Engineer: The target is a metallophosphoesterase family protein from Aeoliella straminimaris, possibly just one domain of it.

Target sequence: MSDTHDQLDRTLRAISVFQRCEAEVLVHCGDITTGAIIQACSAIPCHFVFGNHDSDVVPELLQAAEQCDANCLEWGGTFEVNNTVIGVTHGHLRSDVRSVVARSPHWLLTGHFHEGADWMEGRIHRICPGALHRAEIFTVATINLVTNAVEFHQVD

The starting design, an 85-residue minibinder: GLENMTIDELAERESSTIEQLQQFYQIVWVAERAAEKYRGNSKKLQKELKRILNKYKDEIKEAGWTARPKAALLVAIDKIAKAAQ

In silico complex, binder last:
């Protein structure tokens, strides 16, 4: 999921979608803006990055992450699921995208543009899950890492 | 001048756009993390601060930073480095 900003209720509805899909890992691609969003997302093992609108609230987000055992990847990073390397950065600065791409991830998850998208960039499968704030249609994405299937879910 | 301003004052008074302000705070945050990591090691810290500034040089150019916001950023980086010694 991405770009939740102050939309806690919509974020909780999105988390319910993930729980019905039996998601094992939640990734927040940035523009979180409050610790309450991190607390909500931590209902599922959570990784997150900072977006451009998080730059002045980093201490609050880090405190919530420590309390909830959420994994902060700062401005971009990678993690592994069963030998699949997942890269995450918000995408607001190209230098952060380049830094994550340099780690050769299989998947690169980004936010920022508030539209759901699924495409190949070279050998990297790129996903933007969409936004839960200031978008024509609010979406999240689920990825099955075994089948490589990607689904977008509208959240009202 | 600039050397008498806090980091928050440098960011908020010298940034011309929201984009520049957000970039300023992100670069400052990355520099502060480096200062925590290399506290007491001035040589490694200065090397890392130079790498950080070089990493974000293209964004600074594309966002249209003028001389004054750039000077403010350098003053903020210097304050971070001095506080870590």
């Amino acid at each position: 999921m991405s770009d939740t900003h102050d939309q806690l209720d919509r974020t909780l509805r999105a988390i319910s979608v993930f729980q019905r899909c039996e998601a094992e890992v939640l990734v927040h691609c940035g523009d979180i803006t409050t610790g309450a969003i991190i607390q909500a997302c931590s209902a599922i093992p959570c990784h997150f990055v900072f977006g451009n609108h998080d730059s002045d609230v980093v201490p609050e987000l880090l405190q919530a992450a420590e309390q909830c055992d959420a994994n902060c990847l700062e401005w971009g990073g990678t993690f592994e699921v069963n030998n699949t390397v997942i890269g995450v950065t918000h995408g607001h600065l190209r230098s952060d995208v380049r830094s994550v791409v340099a780690r050769s991830p299989h998947w690169l998850l980004t936010g920022h543009f508030h539209e759901g998208a699924d495409w190949m960039e070279g050998r990297i499968h790129r996903i933007c899950p969409g936004a839960l704030h200031r978008a024509e249609i609010f979406t999240v994405a689920t990825i099955n890492l075994v089948t490589n299937a990607v689904e977008f879910h509208q959240v009202d | 001048g600039l050397e008498n301003m806090t980091i928050d004052e440098l960011a908020e008074r010298e940034s011309s756009t929201i984009e520049q302000l957000q970039q300023f705070y992100q670069i400052v945050w990355v520099a502060e993390r480096a200062a925590e990591k290399y506290r007491g090691n001035s040589k490694k810290l200065q090397k890392e601060l130079k790498r950080i500034l070089n990493k974000y040089k293209d964004e600074i150019k594309e966002a249209g930073w003028t001389a004054r916001p750039k000077a403010a950023l350098l003053v903020a980086i210097d304050k971070i480095a001095k506080a870590a010694q």

What is the site like?

Analyst: All structures and binding outcomes here are computed, not measured. Binder helix 2 lies across target loop residues, including N52, H53, S55, E74, W75 and H92. Helix 3 meets target L93 and the helical stretch containing R94, S95 and D96.

Engineer: Tag the Q23L variant: better, worse or tie?

Analyst: Better, by prediction. In helix 2, glutamine only grazes target L93, whereas leucine rests against it, plausibly burying more nonpolar surface. Q23L enters the parent sequence, the best design so far.

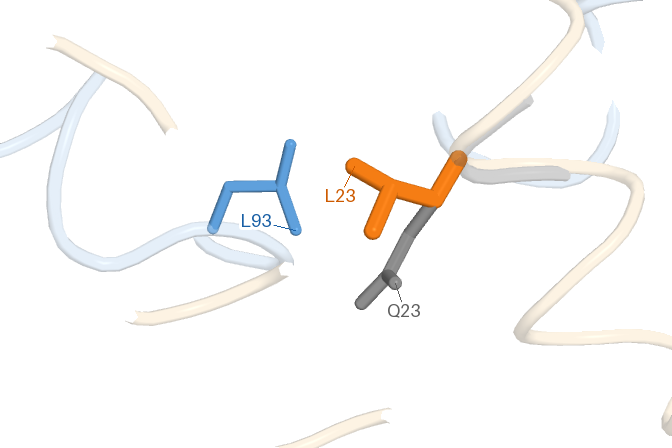
Q23L beside target L93, with the old side chain gray, the new one orange and target residues blue. Dashes in these pictures mark polar contacts in a single prediction; only those that persist from model to model count as bonds in the text.

Engineer: How does D8K+L21K stack up against the parent sequence?

Analyst: Ahead of it in predicted binding, so both substitutions stay. Neither position, in helices 1 and 2 respectively, holds a steady target contact before or after. The contacts don't explain the gain.

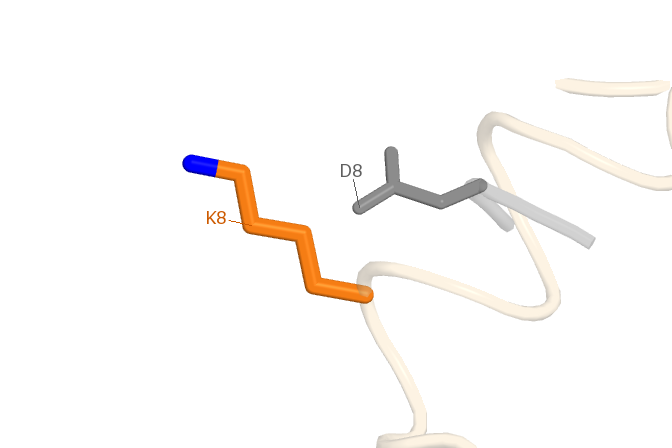
D8K, with the old binder laid onto the new pose and no target residue close enough to draw.

Engineer: True or false: Q22W+D58S would boost affinity.

Analyst: False; predicted affinity falls sharply. Q22 in helix 2 hydrogen-bonds to target N52 and H53. Tryptophan lies against them without those bonds, although its backbone bonds to target S55. Position 58 in helix 3 goes from brushing target R94 to brushing R98. Binder K21 gains a salt bridge to target D56, but binder K55 and Y56 lose some contacts around target S95 and D96. The lost polar bonds may matter, though neither substitution is isolated.

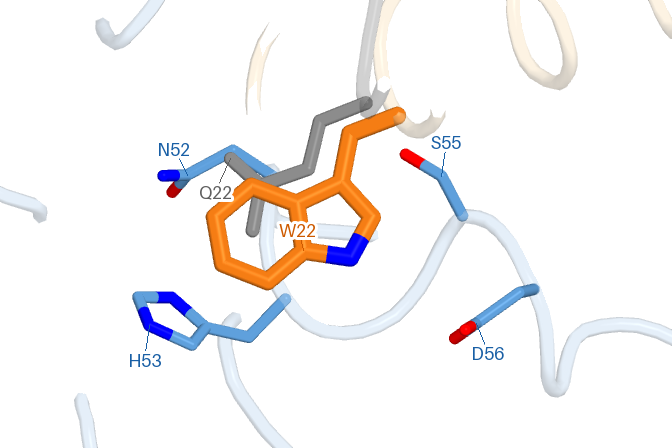
Q22W with target N52, H53, S55 and D56.

Engineer: What's the verdict on Q22I+E62Q?

Analyst: Very unfavourable, with far weaker predicted binding and no reliable placement on the target. Isoleucine cannot make Q22's side-chain hydrogen bonds, and glutamine lacks the charge for the salt bridge from E62, in helix 3, to target R94. Either could contribute.

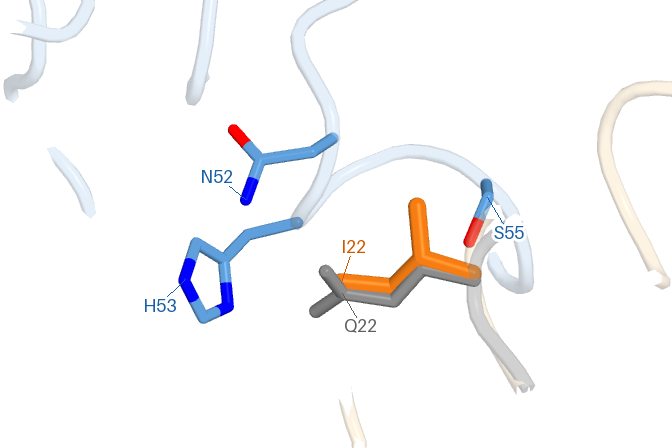
Q22I laid onto the earlier design's pose, with target N52, H53 and S55.

Engineer: Suppose E59N were introduced. What would happen to binding?

Analyst: It would probably weaken. E59 in helix 3 lies against target L93 and hydrogen-bonds to S95 and to the backbone of R94 and S95. Asparagine keeps the L93 contact and an S95 bond but loses the backbone bonds, while binder K55 and Y56 also lose contacts. Being shorter and neutral, it may suit the start of that target helix less well.

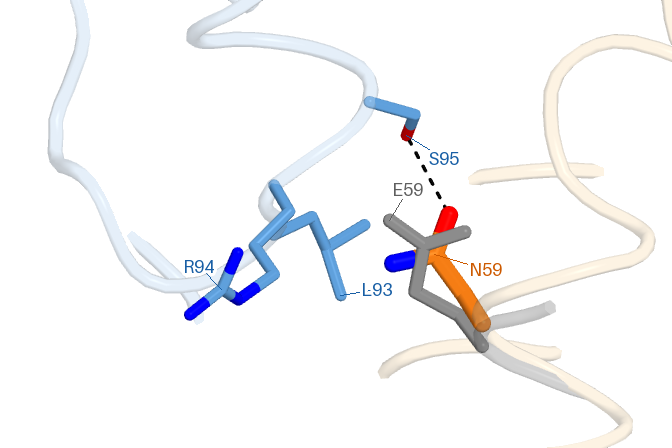
E59N with target L93, R94 and S95.

Engineer: Would you expect Q26N+E59S to destabilise the complex?

Analyst: Yes, it is likely destabilised severely, and its docking is uncertain. Q26 in helix 2 touches target W75 and hydrogen-bonds to H92 and D96. Both replacements are polar but shorter, so they may fall short of their partners.

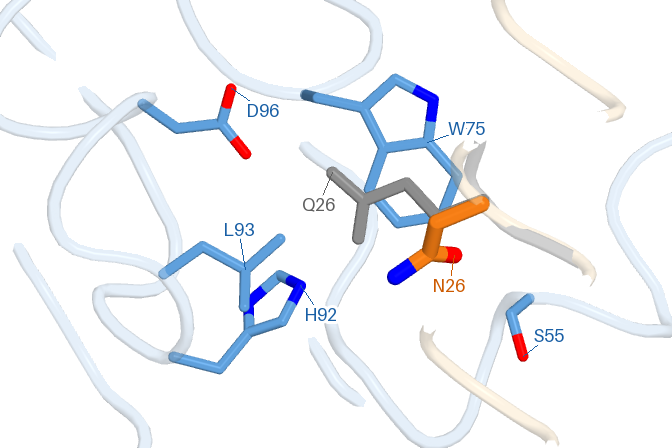
Q26N laid onto the earlier design's pose, with target S55, W75, H92, L93 and D96.

Engineer: Better, worse or tie for Q26F alone?

Analyst: Far worse, in the prediction, with no dependable binding arrangement. Phenylalanine might seem a match for target W75, but it is bulky and cannot replace the bonds to H92 and D96.

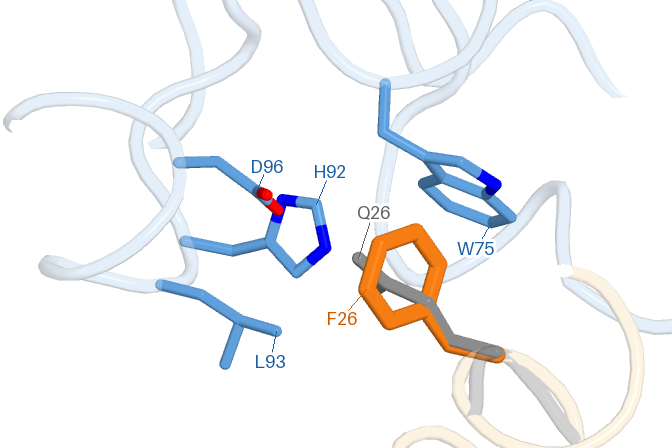
Q26F laid onto the earlier design's pose, with target W75, H92, L93 and D96.

Engineer: Where does E59F stand against the parent sequence?

Analyst: Far behind in predicted binding, and the model cannot place it with confidence. A ring has no acceptor for target R94 and S95, which suggests that nonpolar contact with L93 is not enough.

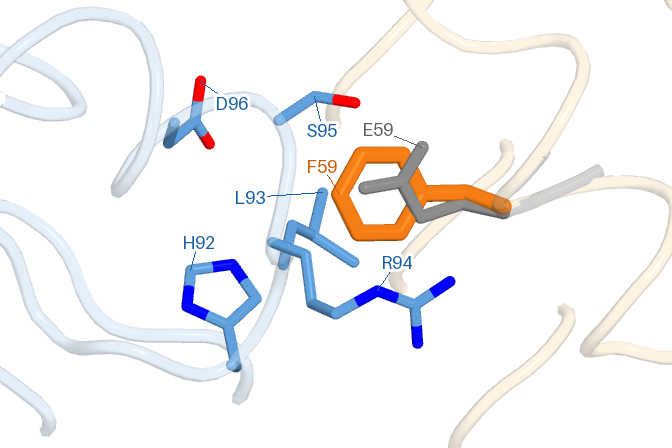
E59F laid onto the earlier design's pose, with target H92, L93, R94, S95 and D96.

Engineer: True or false: K21R+K82R would raise affinity.

Analyst: False; predicted affinity stays about level. These substitutions in helices 2 and 4 preserve charge, and neither position engages the target steadily with either residue. The parent sequence is unchanged.

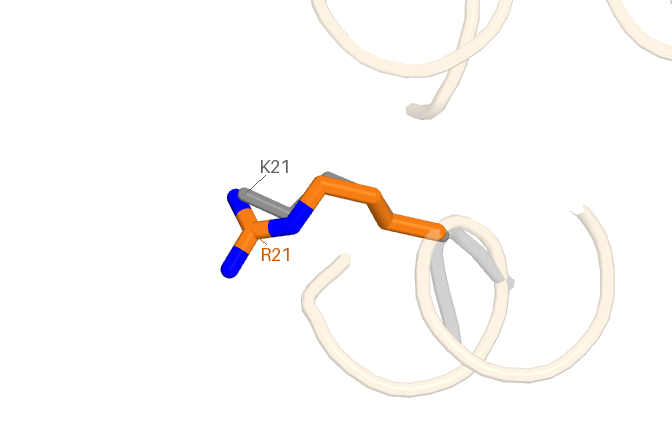
K21R, with no target residue close enough to draw.

Engineer: And the verdict on R33F?

Analyst: Favourable: predicted binding improves. Arginine in helix 2 forms a salt bridge with target E74. Phenylalanine gives that up and nestles against target F50, L62, E74 and W75. Binder V30 now touches W75, Q26 gains a hydrogen bond to it, and Q22 bonds to the target N52 backbone. Covering this largely hydrophobic patch seems worth more than the charge pair. R33F is carried forward.

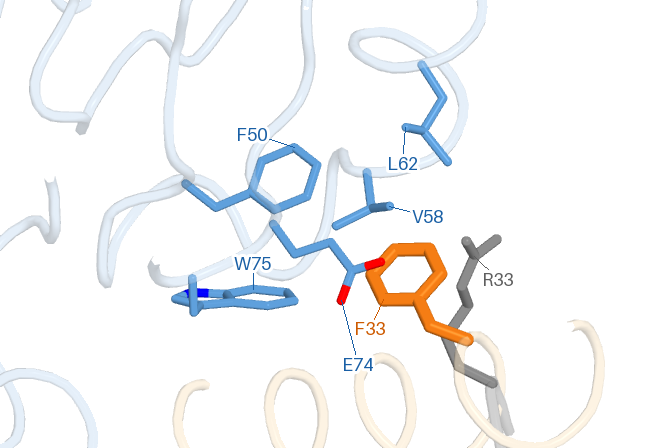
R33F with target F50, V58, L62, E74 and W75.

Engineer: What would happen to binding with Q22R+E59L?

Analyst: It would probably weaken greatly, and no trustworthy complex emerges. Leucine cannot make E59's hydrogen bonds, and arginine may be too long for Q22's place beside target N52 and H53. Their effects cannot be separated.

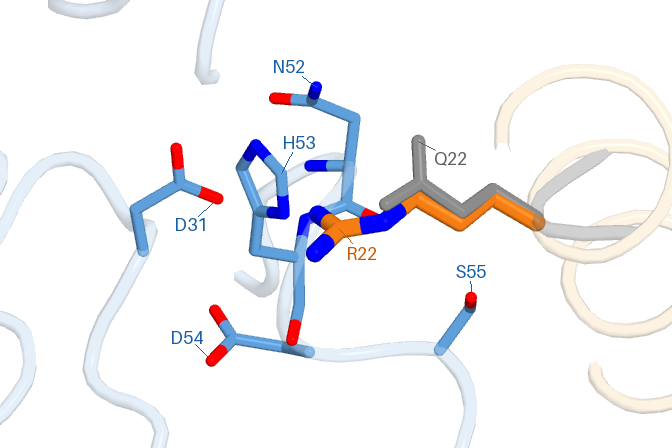
Q22R laid onto the earlier design's pose, with target D31, N52, H53, D54 and S55.

Engineer: Would you expect Y25L+P69L to destabilise the complex?

Analyst: No, it is likely stabilised, and both join the parent sequence. Leucine 25 in helix 2 leans on target S55 and D56 just as tyrosine does, while binder Q22 loses some close contact with target N52. Position 69 has no steady target contact either way. Replacing proline might steady helix 4, but the contacts leave the gain unexplained.

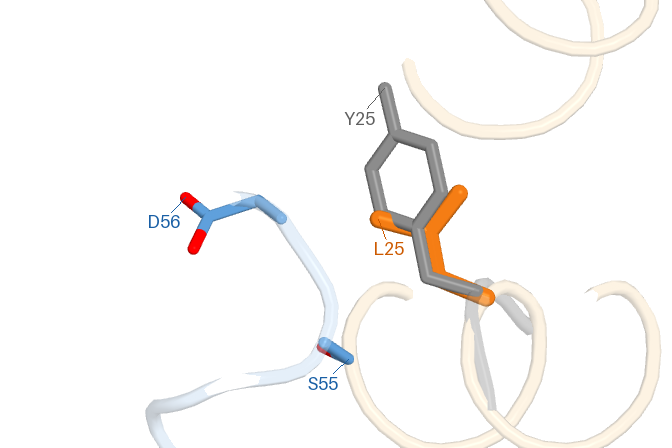
Y25L with target S55 and D56.

Engineer: On this parent sequence, is Q26F better, worse or a tie?

Analyst: Far worse again by prediction, with its placement unresolved. Glutamine here hydrogen-bonds to target W75, H92 and D96. The changes elsewhere apparently cannot make up for removing that network.

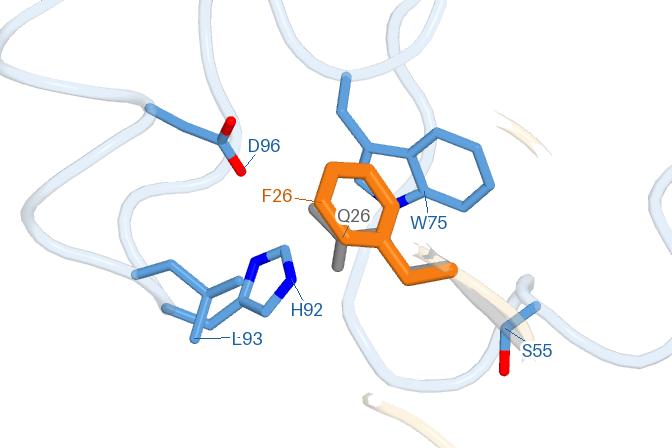
Q26F laid onto the earlier design's pose, with target S55, W75, H92, L93 and D96.

Engineer: How does W29Y stack up?

Analyst: Roughly level in predicted binding, so W29 stays. Tyrosine at this helix 2 position loses tryptophan's hydrogen bond to the target S55 backbone but still sits against target V58, P59 and W75. That suggests the ring's contact matters more than the bond.

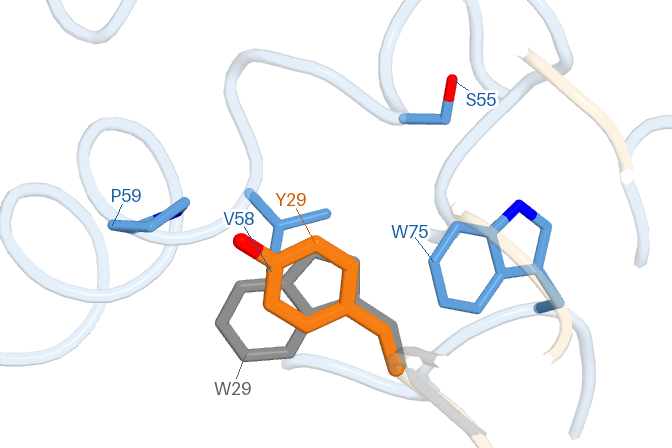
W29Y with target S55, V58, P59 and W75.

Engineer: True or false: E59K+E62Y would boost affinity.

Analyst: False; predicted affinity plunges, and the binding geometry is uncertain. Lysine puts a positive charge where glutamate accepts bonds from the target backbone, and tyrosine cannot form the salt bridge to target R94. Earlier rounds make position 59 a suspect, without settling it.

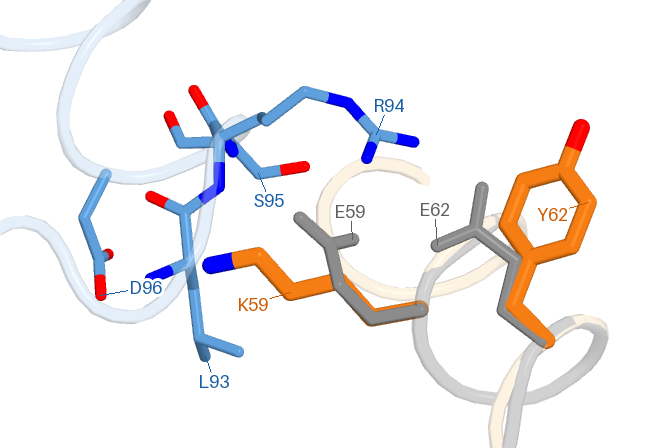
E59K+E62Y laid onto the earlier design's pose, with target L93, R94, S95 and D96.

Engineer: What's the verdict on F33R+E59D?

Analyst: Unfavourable, with weaker predicted binding. Arginine regains the salt bridge to target E74 but gives up the hydrophobic patch, and binder Q26 and V30 lose their added W75 contacts. Aspartate keeps the charge, the contact with target L93 and an S95 bond, yet misses the backbone, as asparagine does. Reach may therefore matter at 59, although reversing R33F could itself explain the drop.

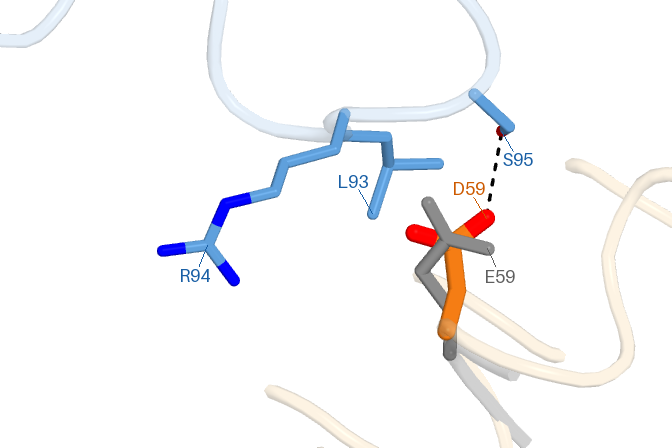
E59D with target L93, R94 and S95.

Engineer: Suppose F33K were introduced alone. What then?

Analyst: Binding would probably weaken. Lysine only skims target E74 and leaves the ring's contacts with F50, L62 and W75 unreplaced. Binder Q22 gains contacts, but Q26 and V30 lose some with target W75, and W29 parts from target P59. This patch seems to prefer a ring to a positive charge.

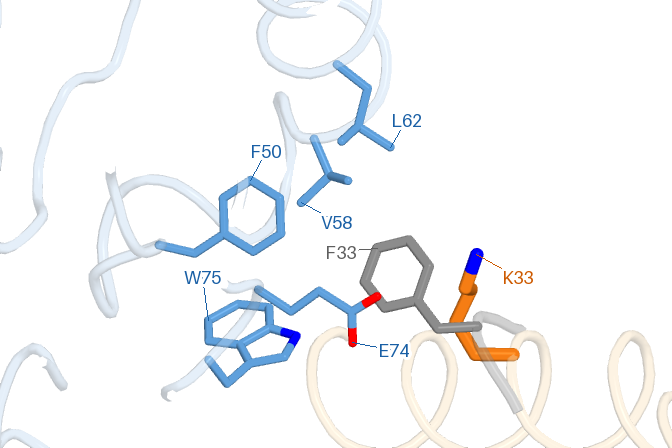
F33K with target F50, V58, L62, E74 and W75.

Engineer: Would you expect E62D to destabilise the complex?

Analyst: No, its stability likely stays about the same, and E62 is retained. The shorter aspartate loses the salt bridge to target R94 and makes no lasting contact, so that bridge appears to contribute little.

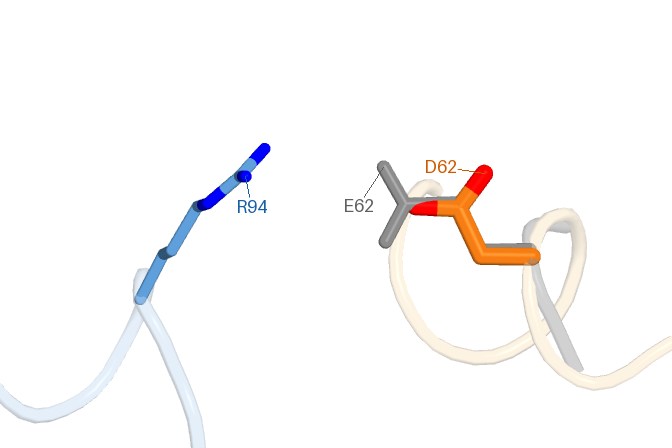
E62D with target R94.

Engineer: Which design comes out best overall?

Analyst: The one carrying D8K+L21K+Q23L+Y25L+R33F+P69L. Its predicted binding is far better than the starting design's, and its interface is modelled with confidence.

Final sequence: GLENMTIKELAERESSTIEQKQLFLQIVWVAEFAAEKYRGNSKKLQKELKRILNKYKDEIKEAGWTARLKAALLVAIDKIAKAAQ

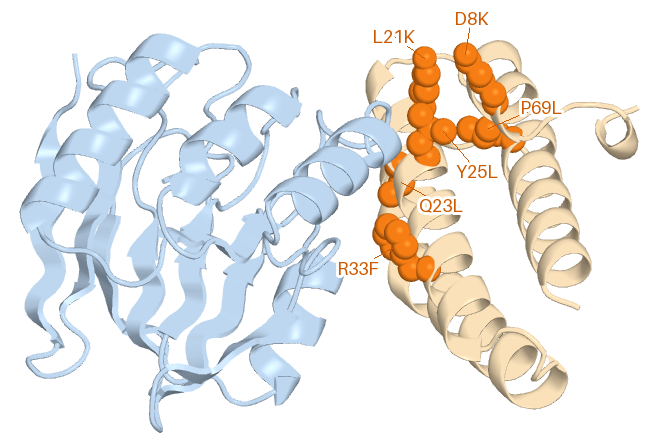
The whole final complex, target pale blue and binder pale orange, with side chains that differ from the start as orange spheres.

Engineer: So what does this target want from a binder?

Analyst: The predictions favour hydrophobic contact around precise polar anchors. On the nonpolar side, that means leucine at binder position 23 against target L93, phenylalanine at 33 against target F50, L62 and W75, and tryptophan or tyrosine at 29.

The anchors are binder Q26, bonding to target W75, H92 and D96, and binder E59, reaching the backbone of target R94 and S95. Binder Q22 also looks worth keeping, though it changes only in paired substitutions. Binder K55 and Y56 engage target S95 and D96 but are never varied. Leucine at 25 and the substitutions at 8, 21 and 69 help in pairs, with individual credit unknown.

The predictions argue against phenylalanine at 26 or 59, shortening 59, and trading the ring at 33 for a positive charge. Salt bridges from 33 and 62 appear dispensable.